Interviewer: The target is a RidA family protein from Actinomycetes, or possibly one domain of it: MERQIVRTASRYEVSESFVRALAIDDLILVSNTSGRDYDKQEMSSTVEGQTNQALDNISRSLEALGSSLEDVVRRVVTIPDPANAVEVMRIVGERFTNANATNTVICSPLGGPEYHVEIEVTAYRGIRDADTTTVQI

The starting nanobody, numbered sequentially along its chain, is: QVQLVETGGGLVQPGGSLKLSCAASGSISSFNDFGWYRQAPGKQRELVATMISGRSYYSEDSVKGRFTISRDNAKNTVYLQMNSLKPEDTAVYYCNAYKYDGSVKSYWGQGTQVTVSS

Designer: All structures and outcomes here are computed predictions, and none has been checked by experiment.

Interviewer: Y100I in the binder's CDR3: good idea or bad idea for binding?

Designer: Good idea; predicted affinity rises, and this mutant becomes the current lead. Tyr100 hydrogen-bonds to the target's Tyr12, whereas Ile100 rests against the target's Glu114. The binder's Tyr98 takes over the bond to Tyr12, giving up its bonds to the target's Arg11 and Gln41, and the binder's Tyr37 bonds to Gln41. The compact, nonpolar side chain may let its neighbours settle more favorably.

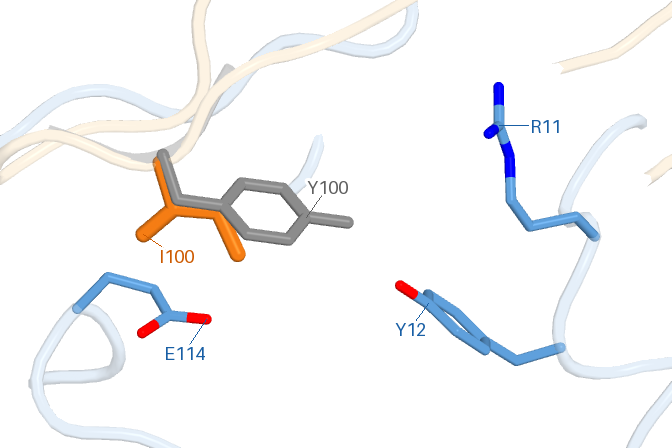
Y100I near the target's Arg11, Tyr12 and Glu114, with the old side chain gray, the new one orange and target residues blue. The close-ups each come from a single predicted structure, whose polar contacts are dashed; the text follows the consensus of the predictions, so the two can differ.

Interviewer: If G102S were adopted, also in CDR3, would it be worth keeping?

Designer: Not especially; predicted binding barely changes, so Gly102 stays. Glycine only grazes the target's Ser45 and Glu114. Serine also brushes the target's Ser44, but its hydroxyl finds no steady partner.

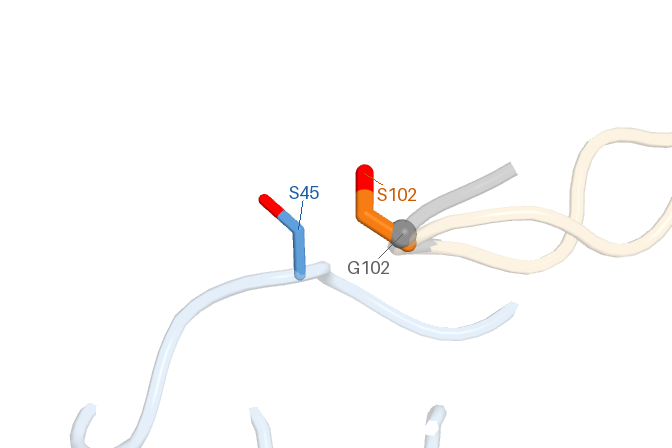
G102S with the target's Ser45.

Interviewer: Suppose I100Y and V104W were both present in CDR3. Would this be a poorer binder?

Designer: Yes, a poorer one by prediction, so both are dropped. Val104 nestles against the target's Arg36, Glu42 and Met43 and makes a backbone-to-backbone hydrogen bond with Met43. Trp104 loses all that and engages the target's Glu114, while the restored Tyr100 hardly reaches the target's Pro113. Tryptophan may be too bulky for valine's place, but this mutant also undoes a favorable mutation, so the blame can't be divided.

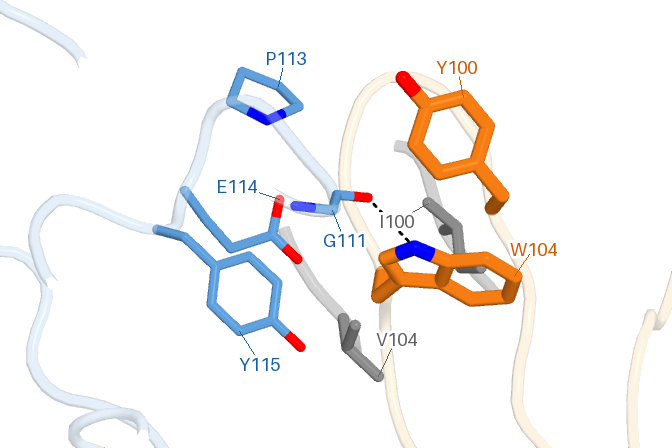
V104W and I100Y, with the old binder laid onto the new pose, beside the target's Gly111, Pro113, Glu114 and Tyr115.

Interviewer: S59L in CDR2 together with G102Y: good idea or bad?

Designer: Bad idea; modelled binding drops, and neither is kept. Leu59, like serine, only skims the target's Val14. Tyr102 gains contact with the target's Pro113 and a backbone hydrogen bond to its His116. However, the binder's Tyr98 switches from the target's Tyr12 to Gln41, and Val104 leaves the target's Arg36. The new ring may shift CDR3, though neither mutation is seen alone.

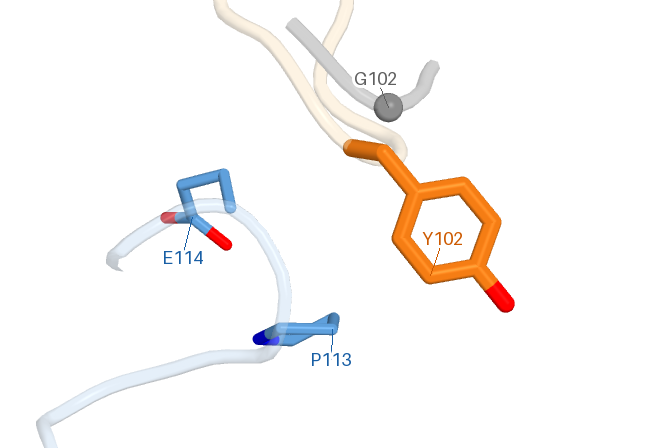
G102Y with the target's Pro113 and Glu114.

Interviewer: Would T50Q, in CDR2, be worth keeping for binding purposes?

Designer: No, predicted binding declines sharply, and Thr50 stays. Threonine lies against Arg11 on a target helix. Glutamine keeps that contact and adds a hydrogen bond to the arginine's backbone, but the binder's Leu47 and Ile52 both lose touch with Arg11, and Tyr37 loses its bond to the target's Gln41. The longer side chain probably crowds a snug site.

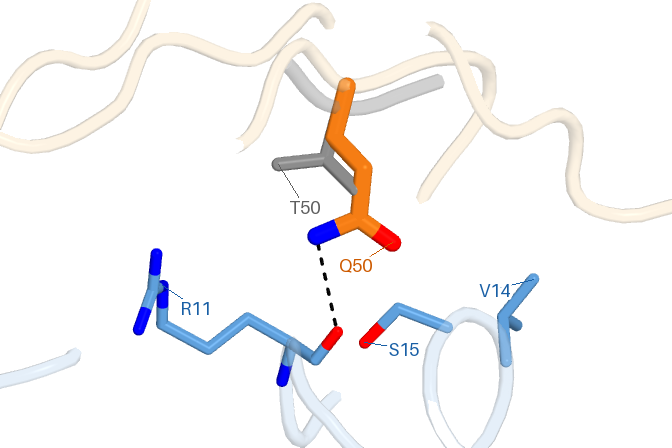
T50Q with the target's Arg11, Val14 and Ser15.

Interviewer: Suppose CDR2 carried Y58L. Would binding suffer?

Designer: No, it is predicted to be about as good as before, and the current lead stands. Tyrosine and leucine alike make only glancing contact with the target's Val14, so the ring seems to contribute little. A new backbone hydrogen bond from the binder's Asn96 to the target's Arg11 brings no clear benefit.

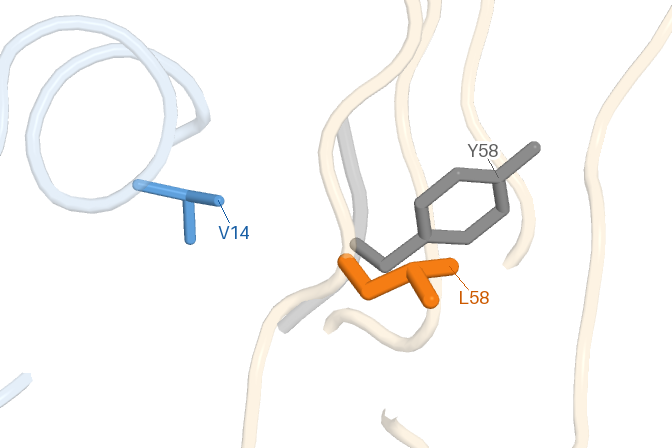
Y58L with the target's Val14.

Interviewer: What about V104F on its own: good idea or bad?

Designer: Bad idea; computed affinity falls, so valine remains. Like tryptophan, phenylalanine ends up against the target's Glu114, abandoning Arg36, Glu42 and the backbone bond with Met43. The binder's Ser103 also leaves the target's Ser45, and new contacts from the binder's Asp33 to the target's Arg11 and Tyr12 don't compensate. A small branched side chain apparently lets the two backbones pair where a large ring does not.

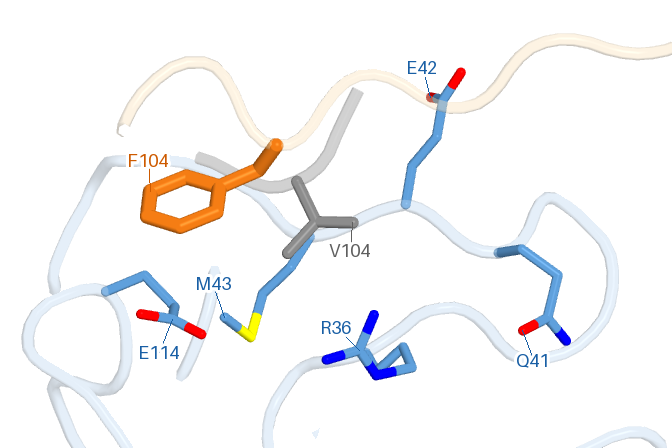
V104F with the target's Arg36, Gln41, Glu42, Met43 and Glu114.

Interviewer: If I52M in CDR2 and S106Q in CDR3 were adopted together, would they be worth keeping?

Designer: No, predicted binding is far worse, and both are discarded. In the current lead, Ile52 leans on the target's Arg11 and Tyr12, while Ser106 hydrogen-bonds to the backbone of the target's Lys40 and Gln41. The mutant has no reliable bound arrangement, so I can't describe its contacts or say which mutation is responsible.

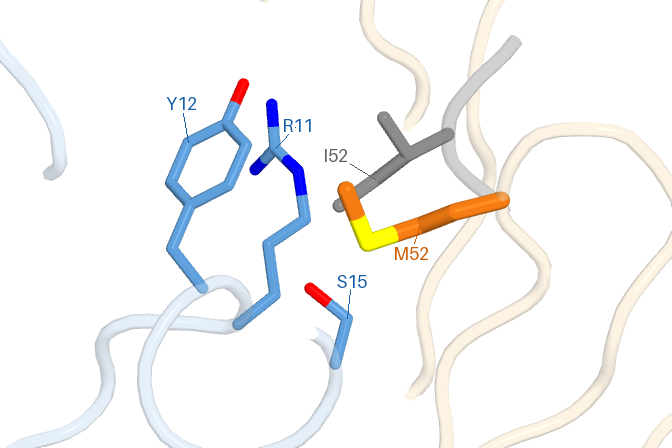
I52M with the target's Arg11, Tyr12 and Ser15.

Interviewer: Suppose I52R were present. Would that make a poorer binder?

Designer: No, about as good in the prediction, so Ile52 is retained. Arginine keeps the contact with the target's Tyr12 and trades the one with Arg11 for a hydrogen bond to Ser15 and a salt bridge to Glu16. Charged groups must shed water to pair up, which may cancel the gain.

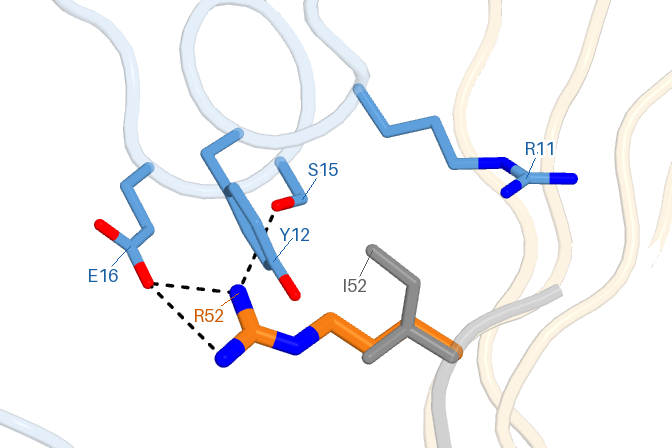
I52R with the target's Arg11, Tyr12, Ser15 and Glu16.

Interviewer: Y57T in CDR2: good idea or bad for binding?

Designer: Bad idea; expected binding drops, and Tyr57 stays. Its ring lies against Ser15 on the target's helix, whereas threonine makes no lasting contact, presumably for lack of reach. The binder's Tyr58 moves onto Ser15, but Ile52 slips off the target's Arg11.

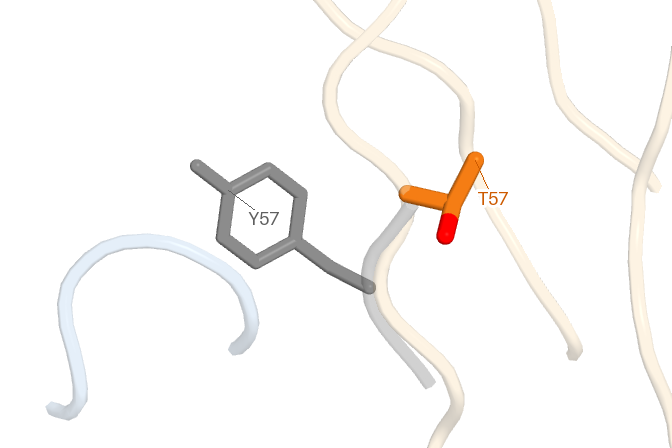
Y57T, with the old binder laid onto the new pose and no target residue close enough to draw.

Interviewer: Would Y98T, in CDR3, be worth adopting?

Designer: Yes, predicted binding improves, and this mutant is now the current lead. Tyr98 presses on the target's Arg11 and hydrogen-bonds to its Tyr12. Thr98 hydrogen-bonds to Arg11 instead, while the binder's Asp33 picks up Tyr12 and Asn96 meets the target's Gln41. A small hydroxyl-bearing side chain may give the arginine both room and a polar partner.

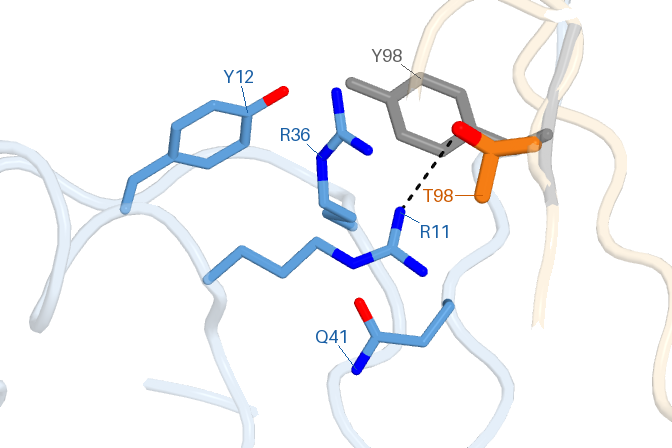
Y98T with the target's Arg11, Tyr12, Arg36 and Gln41.

Interviewer: Suppose G102S were added to this lead. Would it bind more poorly?

Designer: No, modelled binding is much the same, and glycine stays. As before, serine merely adds a faint touch of the target's Ser44 to those with Ser45 and Glu114, suggesting that this position sits at the fringe of the interface.

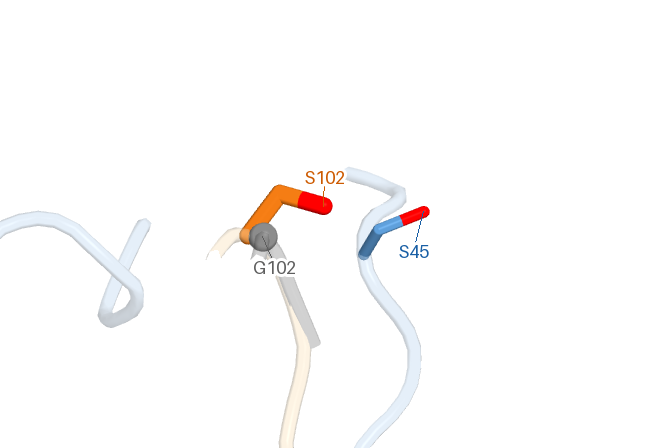
G102S beside the target's Ser45.

Interviewer: S59D in CDR2 with N96E in CDR3: good idea or bad?

Designer: Good idea; predicted affinity rises, and both join the current lead. Ser59 scarcely meets the target's Val14, but Asp59 forms a salt bridge with the target's Arg7, as the binder's Asp61 now does too. Asn96 hydrogen-bonds to the target's Arg11 and touches Gln41, whereas Glu96 forms a salt bridge with Arg11. The binder's Phe34 and Ile52 also gain contacts with Arg11, though Asp33 and Ser106 each lose a hydrogen bond. Matching acids to arginines plausibly explains the gain, but neither mutation can be credited separately.

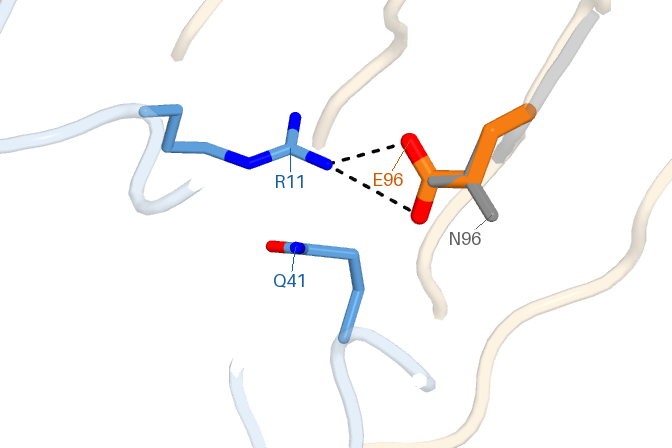
N96E with the target's Arg11 and Gln41.

Interviewer: If S106T were adopted, would it be worth keeping?

Designer: No, computed binding declines, so Ser106 remains. Threonine still touches the target's Gln41 and bonds to its backbone, but serine's backbone hydrogen bond to the target's Glu42 disappears, as does the bond from the binder's Tyr37 to the target's Arg11. The extra methyl group may hinder close approach to this target loop.

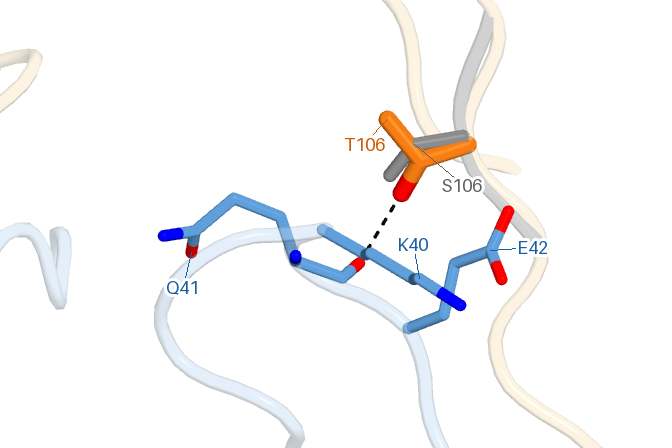
S106T with the target's Lys40, Gln41 and Glu42.

Interviewer: Suppose T50E were present. Would this be a poorer binder?

Designer: Yes, a far poorer one by prediction, and it is rejected. Thr50 now both touches and hydrogen-bonds to the target's Arg11. Glutamate makes a salt bridge there and bonds to the backbone of the target's Ser15, yet the binder's Tyr37 and Leu47 lose Arg11, and Val104 loses the target's Arg36. Glutamine fares similarly, so length is the likely problem, even with a complementary charge.

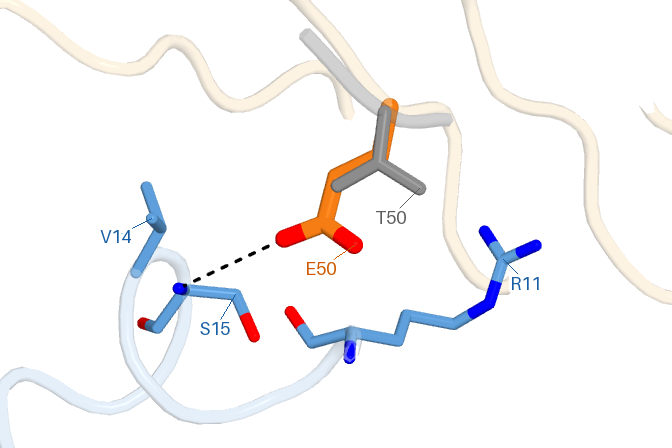
T50E with the target's Arg11, Val14 and Ser15.

Interviewer: Which design comes out best overall?

Designer: The one carrying Y100I, Y98T, S59D and N96E, which has a confidently modelled interface and is predicted to bind far better than the start: QVQLVETGGGLVQPGGSLKLSCAASGSISSFNDFGWYRQAPGKQRELVATMISGRSYYDEDSVKGRFTISRDNAKNTVYLQMNSLKPEDTAVYYCEATKIDGSVKSYWGQGTQVTVSS

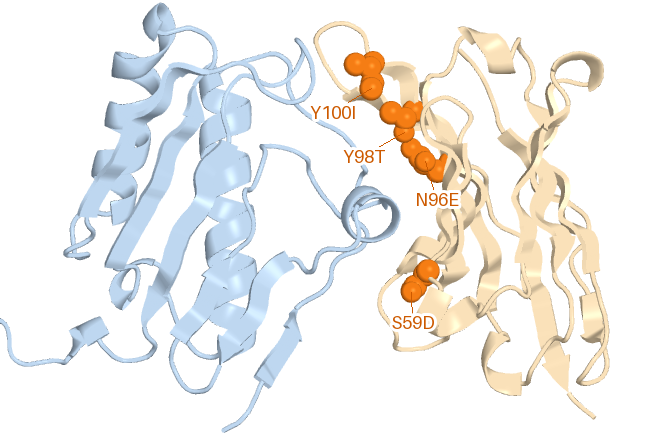
The whole final complex, with the target pale blue, the binder pale orange and side chains that differ from the start as orange spheres.

Interviewer: So what does this target want from a binder?

Designer: The predictions favor a close fit around the target's Arg11, with small hydroxyl side chains at binder positions 50 and 98, an acid at 96, and support from Tyr37 and Leu47. That acid is favored together with another at 59, which joins Asp61 in facing the target's Arg7. Along the target's helix, they favor the reach of Tyr57 to Ser15, while binder position 52 accepts isoleucine or arginine against Tyr12.

At the target's loop from Lys40 to Met43, they favor compact Val104 and Ser106, which allow backbone hydrogen bonds, with Trp108 alongside. Isoleucine is preferred to tyrosine at binder position 100, against the target's Glu114, and the single substitutions at 58 and 102 matter little.

They argue against longer side chains at binder position 50, aromatic rings at 104, and threonine at 57 or 106. A new hydrogen bond or salt bridge is no predicted bargain when it dislodges the neighbours already holding the target.